The target is an N-acetyltransferase domain-containing protein from a Gammaproteobacteria bacterium.

Target sequence: MNLAKKSLATSFTTKRLIVRCHEKNDMEPLYEAARESIKQVYPFLPWCHPNYKKNDSKIWLEHSASQWASNNAYNFAIYDKLSGRFIGGCGLNRIDDHPVANLGYWIRSSEMNKGYATEAAIGLIEYGFRNLSFFRIEIIMSVNNPASKLVAEKSGGIFEGILKNRLFLHNTLHDAFLYAVTP

Starting minibinder: MKVGDLVKVDSSVGNFEAEVLELSDDTVKVFIKIDDPYLPKELEVESKKGDDGIFYPSKKVKITPSQSLAVLVKYDENGELVVKIAPEPGGYVQ

Here is the predicted structure of the unmutated complex.
């Protein structure tokens, strides 16, 4: 049985991280990380809401597997390679039926500001081009989110403009910066 | 369960009602109403049965330009359909 070779097809590594397709056992660490991170993540990522429950993680993990199978999205758990600690999540969401994706990520609050977002994003972009045959990956964030803007820049994103009223967050429209990476 | 029946919704977020529009052995189409003053959305979600017997959406279930829902439809232990809805951690960086 070649489980290691199969996981290489659905994972990649970076200097400090193992970034892999979600597994059933991610439910508890995902839940714990989400609960820890509400104050930092919820303002720009409404999924991480104050009433987040384990059942939300369970539903997401089942849904994520089907998104991968249908080529709608490729979502990954991020783990520290040495400690085995759950760091966050990231993924590529196919835009319509085109080989163009939006890149998303989040880092648990206790692991923020350690360069993990940029490290994961760089690896994910390379994976997307090489393994998923994307030829454009977009990184879009609220103009009020300078940390995410910095990640896009450090990941090799080229600024392409301001998208007016592009994001709807907490019942408010936000303008967004558009960054893109091409092979 | 019959076409037109209200379907039980299992969700920790939002005010959702669901109704079966179409049902076959391997597909289901549900109509989801979102009772939210800022998101008065009605969604048709077509799903196909996976190898695990759970129906998964054929397309991403977007509720705004920047927000999506994780949706699945399955039979409970009594043979009744349940629509399960959770916030989607993936998606856009904001």
């Amino acid at each position: 049985m070649n489980l290691a070779k199969k996981s290489l097809a659905t994972s990649f590594t970076t200097k400090r991280l193992i970034v892999r397709c979600h597994e059933k056992n991610d439910m508890e660490p995902l839940y714990e990380a989400a609960r820890e991170s509400i104050k930092q993540v919820y303002p720009f990522l409404p999924w991480c809401h104050p009433n987040y429950k384990k059942n939300d993680s369970k539903i997401w993990l089942e849904h994520s597997a089907s998104q991968w199978a249908s080529n709608n999205a490729y979502n990954f758990a991020i783990y520290d390679k040495l400690s085995g600690r759950f760091i966050g999540g990231c993924g590529l969401n196919r835009i319509d039926d085109h080989p163009v994706a939006n890149l998303g990520y989040w880092i648990r609050s206790s692991e923020m500001n350690k360069g993990y977002a940029t490290e994961a994003a760089i690896g994910l972009i390379e994976y997307g081009f090489r393994n998923l045959s994307f030829f454009r990956i977009e990184i879009i964030m609220s103009v009020n989110n300078p940390a995410s803007k910095l990640v896009a820049e450090k990941s090799g994103g080229i600024f392409e403009g301001i998208l007016k009223n592009r994001l709807f967050l907490h019942n408010t429209l936000h303008d967004a910066f558009l960054y893109a990476v091409t092979p | 369960m019959k076409v037109g029946d209200l379907v039980k919704v299992d969700s920790s977020v939002g005010n959702f009602e669901a109704e079966v529009l179409e049902l076959s052995d391997d597909t289901v189409k549900v109509f989801i109403k979102i009772d939210d003053p800022y998101l008065p959305k009605e969604l048709e979600v077509e799903s196909k049965k996976g190898d695990d017997g759970i129906f998964y959406p054929s397309k991403k279930v977007k509720i705004t330009p920047s927000q999506s829902l994780a949706v699945l439809v399955k039979y409970d232990e009594n043979g009744e359909l349940v629509v399960k809805i959770a916030p989607e951690p993936g998606g856009y960086v904001q």

Nothing here is measured in a lab: every structure and every outcome is a model's prediction.

The first variant makes the replacement Pro89Met in a binder loop, where the proline rests against the target's Trp47 and Trp60. By the model it is more likely to bind, and it becomes the working design. Met89 keeps both tryptophan contacts, reaches target Leu30 and makes a backbone hydrogen bond to Trp47. The added contacts need not be the cause: removing proline's rigid ring may simply let the loop settle into this hydrophobic patch.

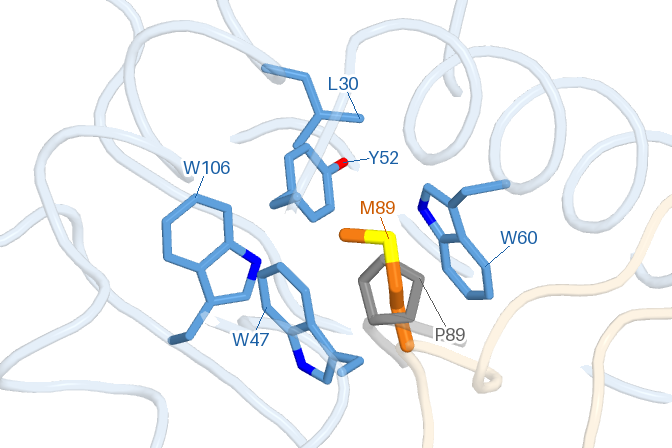
Pro89Met, with the old side chain in gray, the new one in orange, and target Leu30, Trp47, Tyr52, Trp60 and Trp106 in blue. Only one of the repeated predictions is pictured each time, with dashes for its possible hydrogen bonds; the description keeps to bonds found in a majority of the models.

Tyr38Asn/Pro87Leu changes a loop tyrosine lying against target Phe168 and Asn171, and a strand proline touching target Trp47. Predicted binding becomes more likely, and both replacements join Met89 in the working design. Asn38 keeps the tyrosine's partners and adds a hydrogen bond to Asn171, while Leu87 covers target Pro46 as well as Trp47. Either the amide pairing or the wider nonpolar contact could be responsible.

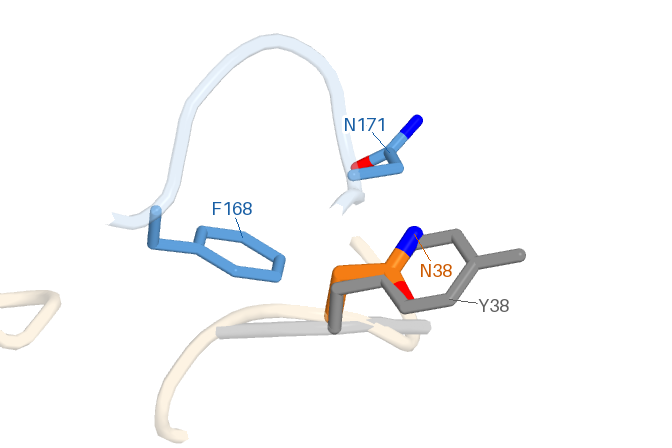
Tyr38Asn beside target Phe168 and Asn171.

Glu88Asp shortens a loop side chain that leans on target His63 and hydrogen-bonds to target Gln67 and Asn93. The model finds binding about equally likely, so the working design keeps Glu88. Asp88 exchanges those contacts for a hydrogen bond to His63, which suggests that the glutamate's longer reach is dispensable.

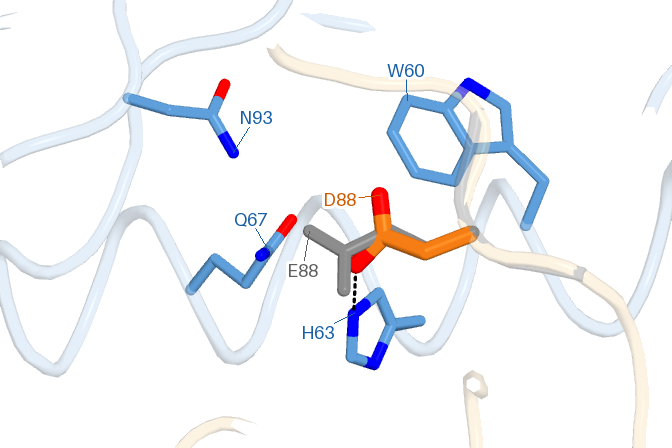
Glu88Asp with target Trp60, His63, Gln67 and Asn93.

Lys84Gln alters a strand residue that sits against Ile59 in a target helix. The predicted chance of binding is essentially unchanged, and Lys84 stays. Glutamine touches the same isoleucine, so this contact probably relies on the side chain's carbon stem more than on its charge.

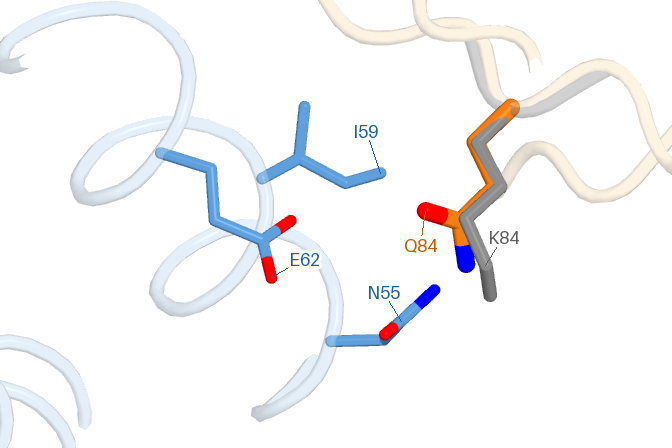
Lys84Gln near target Asn55, Ile59 and Glu62.

Glu88Lys/Val93Asp reverses the charge facing target His63, Gln67 and Asn93, and replaces a valine in the binder's C-terminal tail that nestles among target Leu103, Tyr105, Met141 and Ser148. This variant is less likely to bind, by the model, and is set aside. Lys88 still hydrogen-bonds to target Asn93. Asp93 leaves the valine's pocket for a backbone hydrogen bond to target Arg166, and binder Tyr92 loses its backbone pairing with target Tyr105. A carboxylate plausibly suits that largely nonpolar pocket poorly, though the lysine may contribute.

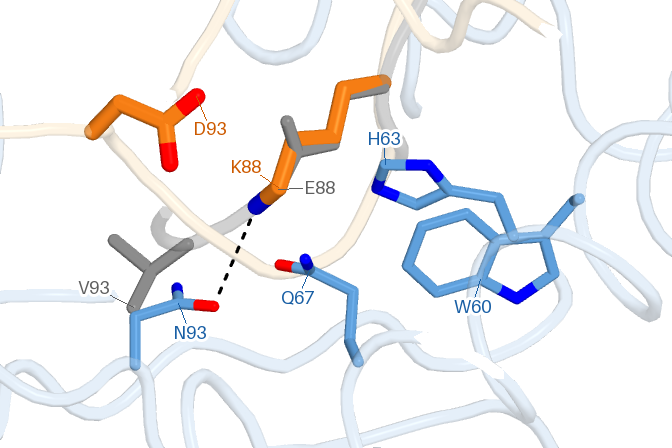
Glu88Lys/Val93Asp, with the old binder laid onto the new pose and target Trp60, His63, Gln67 and Asn93 drawn.

Glu88Val puts a nonpolar branch where glutamate touches target His63 and hydrogen-bonds to target Gln67 and Asn93. The model sees no real difference in the likelihood of binding, and the working design stands. Val88 keeps the His63 contact without those hydrogen bonds. They may be worth little because water can satisfy the same polar groups.

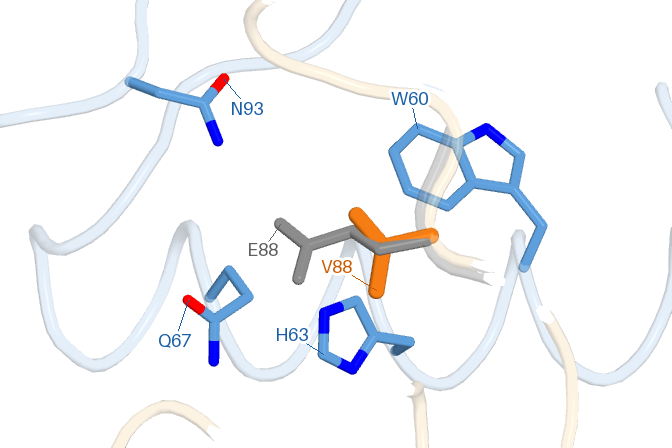
Glu88Val among target Trp60, His63, Gln67 and Asn93.

Ser12Asn/Met89Tyr changes two binder loops. Ser12 hydrogen-bonds to target His49, Asp56 and, through the backbone, Asn51, while Met89 lies against target Leu30, Trp47 and Trp60. Binding is predicted to be less likely, so neither replacement is kept. Asn12 retains the Asp56 bond and touches target Lys53 but loses the other bonds. Tyr89 stays on the tryptophans, gives up Leu30, and hydrogen-bonds to target Tyr52 and the Asp56 backbone. The ring may be too bulky here, or the serine's bonds may be missed.

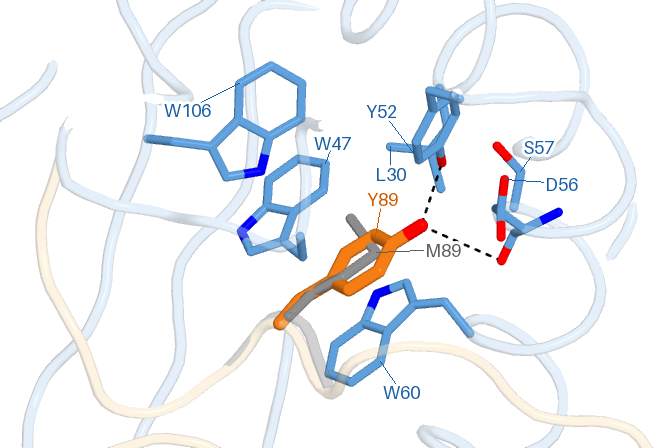
Met89Tyr with target residues including Leu30, Trp47, Tyr52, Asp56 and Trp60.

Leu72Val/Val93Leu shortens a strand residue resting on target Ile59 and Glu62, and lengthens the tail residue held by target Leu103, Tyr105, Met141 and Ser148. The model rates the pair less likely to bind, and it is dropped. Val72 only grazes Glu62. Leu93 moves to target Ile140 and Leu167, and binder Tyr92 again loses its backbone pairing. The valine's pocket may select for size as well as hydrophobicity, although the thinner contact at binder position 72 could also explain the result.

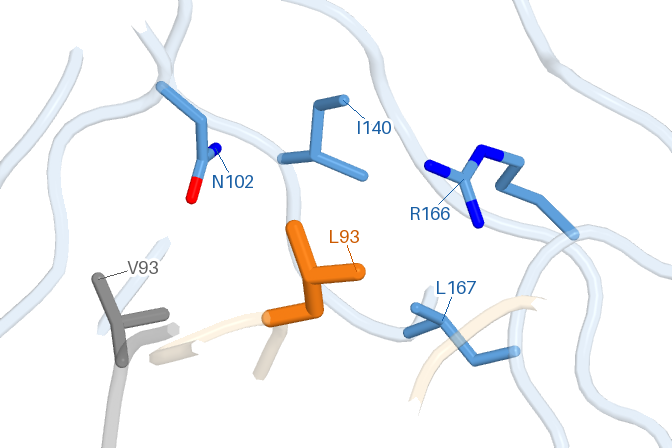
Val93Leu, with the old binder laid onto the new pose and target Asn102, Ile140, Arg166 and Leu167 drawn.

Met89Pro restores the starting residue where methionine meets target Leu30, Trp47 and Trp60. The predicted likelihood of binding falls, in agreement with the first variant, and Met89 remains. Proline touches both tryptophans and even makes a backbone hydrogen bond to Trp47, so that bond is unlikely to explain methionine's advantage. The Leu30 contact disappears and neighboring binder residues change partners, consistent with the ring constraining the loop.

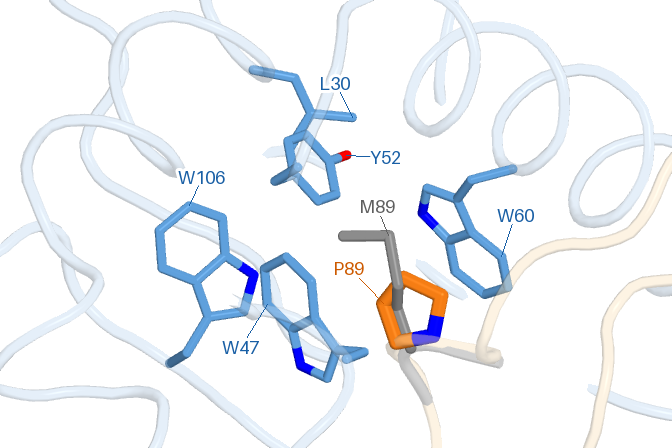
Met89Pro with target Leu30, Trp47, Tyr52, Trp60 and Trp106.

Ala70Lys/Glu88Ser replaces two neighbors of target His63: a strand alanine, and the glutamate that also bonds to target Gln67 and Asn93. By the model this variant is far less likely to bind, and it is discarded. Lys70 lies against target Trp60 and His63, Ser88 only brushes target Trp47 and Trp60, and binder Met89 loses target Leu30. Since position 88 accepts aspartate and valine, crowding by the lysine is the likelier cause, though neither replacement is tested alone.

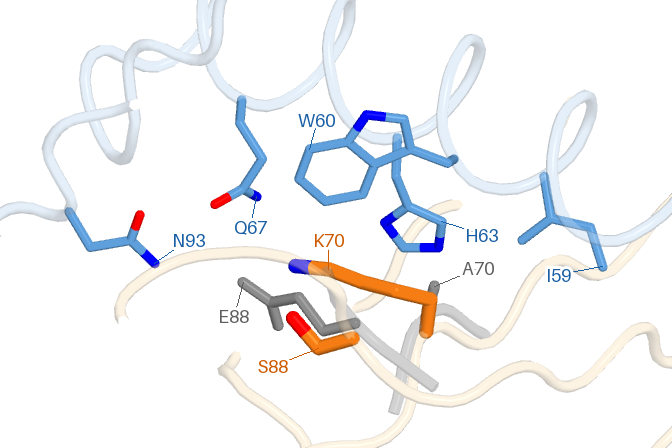
Ala70Lys/Glu88Ser with target Ile59, Trp60, His63, Gln67 and Asn93.

Ala86Arg places a long, charged side chain on a binder strand where alanine touches target Ile59. Binding becomes far less likely in the prediction, so Ala86 is retained. Arg86 keeps the Ile59 contact and forms a salt bridge with target Asp56, but binder Ser12 loses its backbone bond to target Asn51. A small residue probably lets this strand lie close to the target helix, and a favorable charge pair apparently cannot pay for the extra bulk.

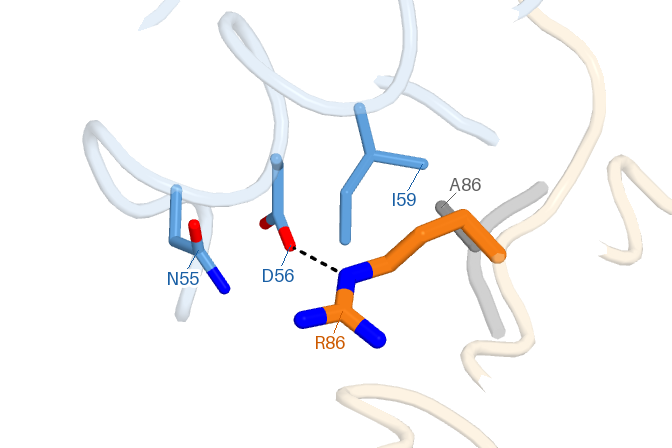
Ala86Arg beside target Asn55, Asp56 and Ile59.

Gln67Asn/Met89Asn changes the binder's own Gln67, a loop residue that skims target Pro46 and Trp47, along with the methionine on target Leu30, Trp47 and Trp60. The model judges it about as likely to bind as the working design, which is left unchanged. Asn67 remains peripheral. Asn89 touches both tryptophans and makes a backbone hydrogen bond to Trp47 without reaching Leu30. Unless the replacements offset each other, avoiding proline seems to matter more at position 89 than hydrophobic reach.

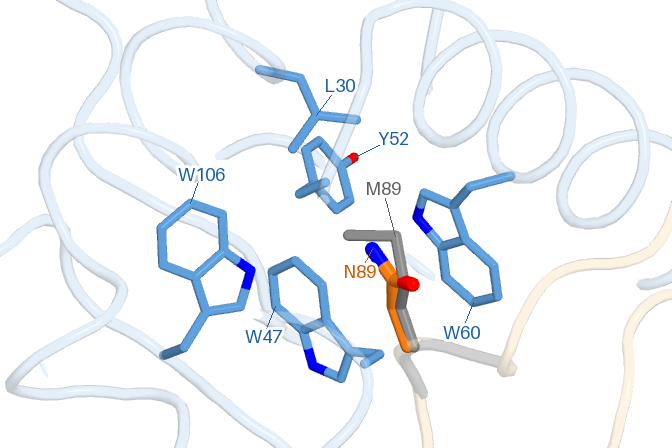
Met89Asn with target Leu30, Trp47, Tyr52, Trp60 and Trp106.

Thr64Ile/Leu87Lys alters a loop threonine against target Phe168 and the strand leucine covering target Pro46 and Trp47. The predicted chance of binding drops sharply, and neither is carried forward. Both new side chains keep their predecessors' partners, while binder Pro65 loses a backbone hydrogen bond to target Arg166. The contacts hardly explain so large a drop. Placing a charge against nonpolar rings may be costly, but the isoleucine could also disturb its loop.

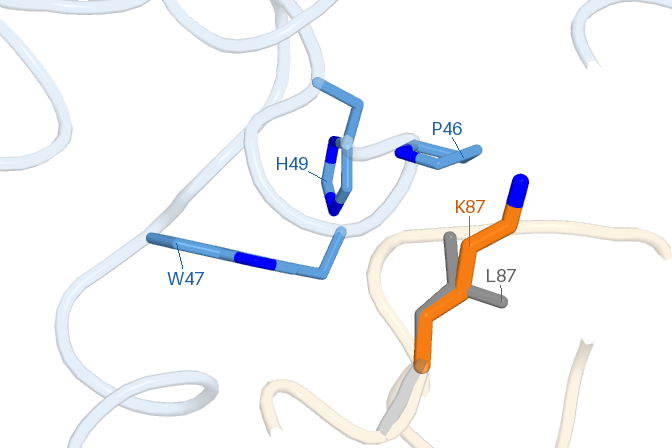
Leu87Lys beside target Pro46, Trp47 and His49.

Ala70His/Gln94Asp changes the alanine against target His63 and the binder's terminal residue. Gln94 fits among target Val41, Tyr105, Trp106 and Met112, pairs backbones with Tyr105, and hydrogen-bonds to the target's Ile107 backbone and, through its own backbone, to target Asn145. The model makes binding far less likely, and the variant is rejected. His70 contacts target Trp60 and His63, binder Glu88 loses its partners, and Asp94 makes only glancing contacts. A shorter, charged residue probably cannot seat the tail as glutamine does, and the histidine may add crowding.

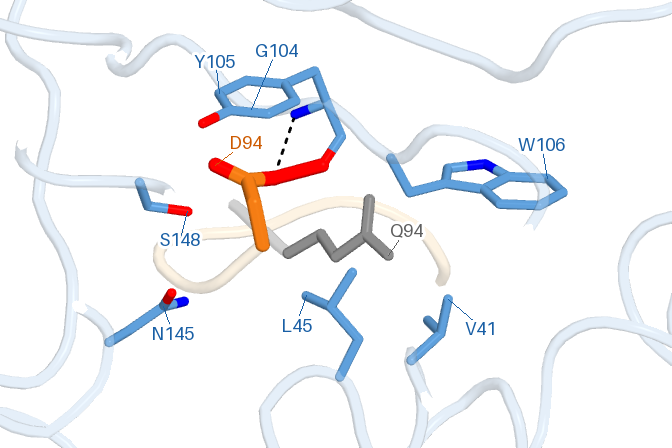
Gln94Asp with target residues including Val41, Tyr105, Trp106 and Asn145.

Met89Leu offers a branched hydrophobic side chain to methionine's partners, target Leu30, Trp47 and Trp60. Predicted binding is about as likely as before, and the working design keeps methionine. Leu89 touches the same residues and makes a backbone hydrogen bond to Trp47, so the patch appears to have no special need for sulfur or an unbranched chain.

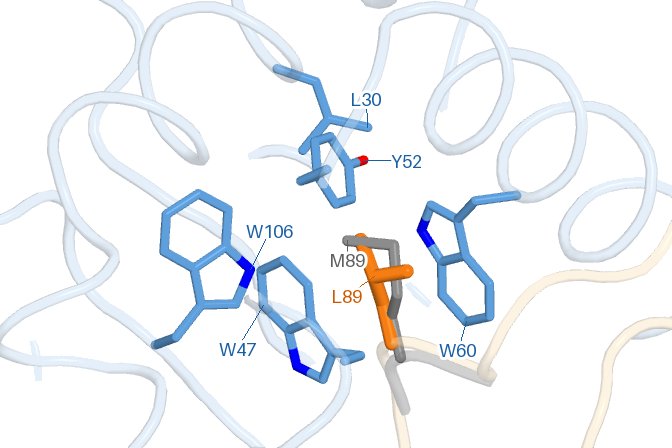
Met89Leu with target Leu30, Trp47, Tyr52, Trp60 and Trp106.

Ala70Tyr/Gln94Trp puts aromatic rings in place of the alanine on target His63 and the glutamine seated among target Val41, Tyr105, Trp106 and Met112. This pair is far less likely to bind, by the model, and is not adopted. Tyr70 spreads over target Ile59, Trp60 and His63, and binder Glu88 again loses its partners. Trp94 shifts to target Phe44 and Leu45, giving up the bonds to target Tyr105 and Ile107. Both rings may be too large for their sites, and their effects cannot be separated.

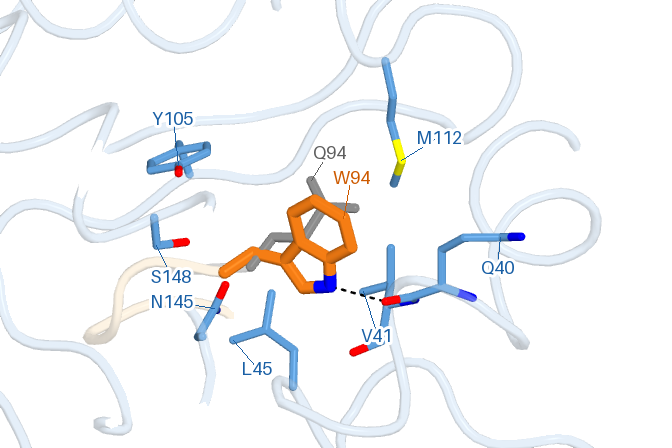
Gln94Trp with target residues including Val41, Leu45, Tyr105, Met112 and Asn145.

The best design overall is Tyr38Asn/Pro87Leu/Pro89Met. The model finds it far more likely to bind than the starting minibinder and is confident in its interface.

Final sequence: MKVGDLVKVDSSVGNFEAEVLELSDDTVKVFIKIDDPNLPKELEVESKKGDDGIFYPSKKVKITPSQSLAVLVKYDENGELVVKIALEMGGYVQ

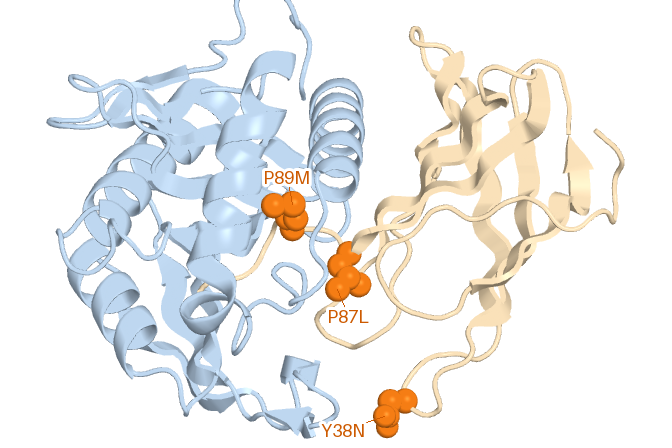
The whole final complex, with the target in pale blue, the binder in pale orange and the side chains that differ from the start as orange spheres.

The predictions favor a binder that covers the target's Pro46, Trp47 and Trp60 while seating its tail along the target strand around Tyr105. At binder position 89, methionine or leucine serves, asparagine appears tolerable, proline is disfavored and tyrosine is suspect. Binder Leu87 and Asn38 are favored as a pair, the first offering a nonpolar surface and the second an amide for target Asn171. In the tail, the predictions favor a compact hydrophobic Val93 and a Gln94 that can hydrogen-bond to the target backbone, although both are only ever changed alongside another position.

Against the target helix carrying Ile59 and His63, the model prefers small side chains: alanine at binder position 86 and probably at 70. Binder position 84 accepts glutamine, and 88 accepts aspartate or valine. The changes to avoid, on these predictions, are added bulk against that helix, replacements that unseat the tail, and possibly a charge at binder position 87, even when they preserve contacts or create new ones.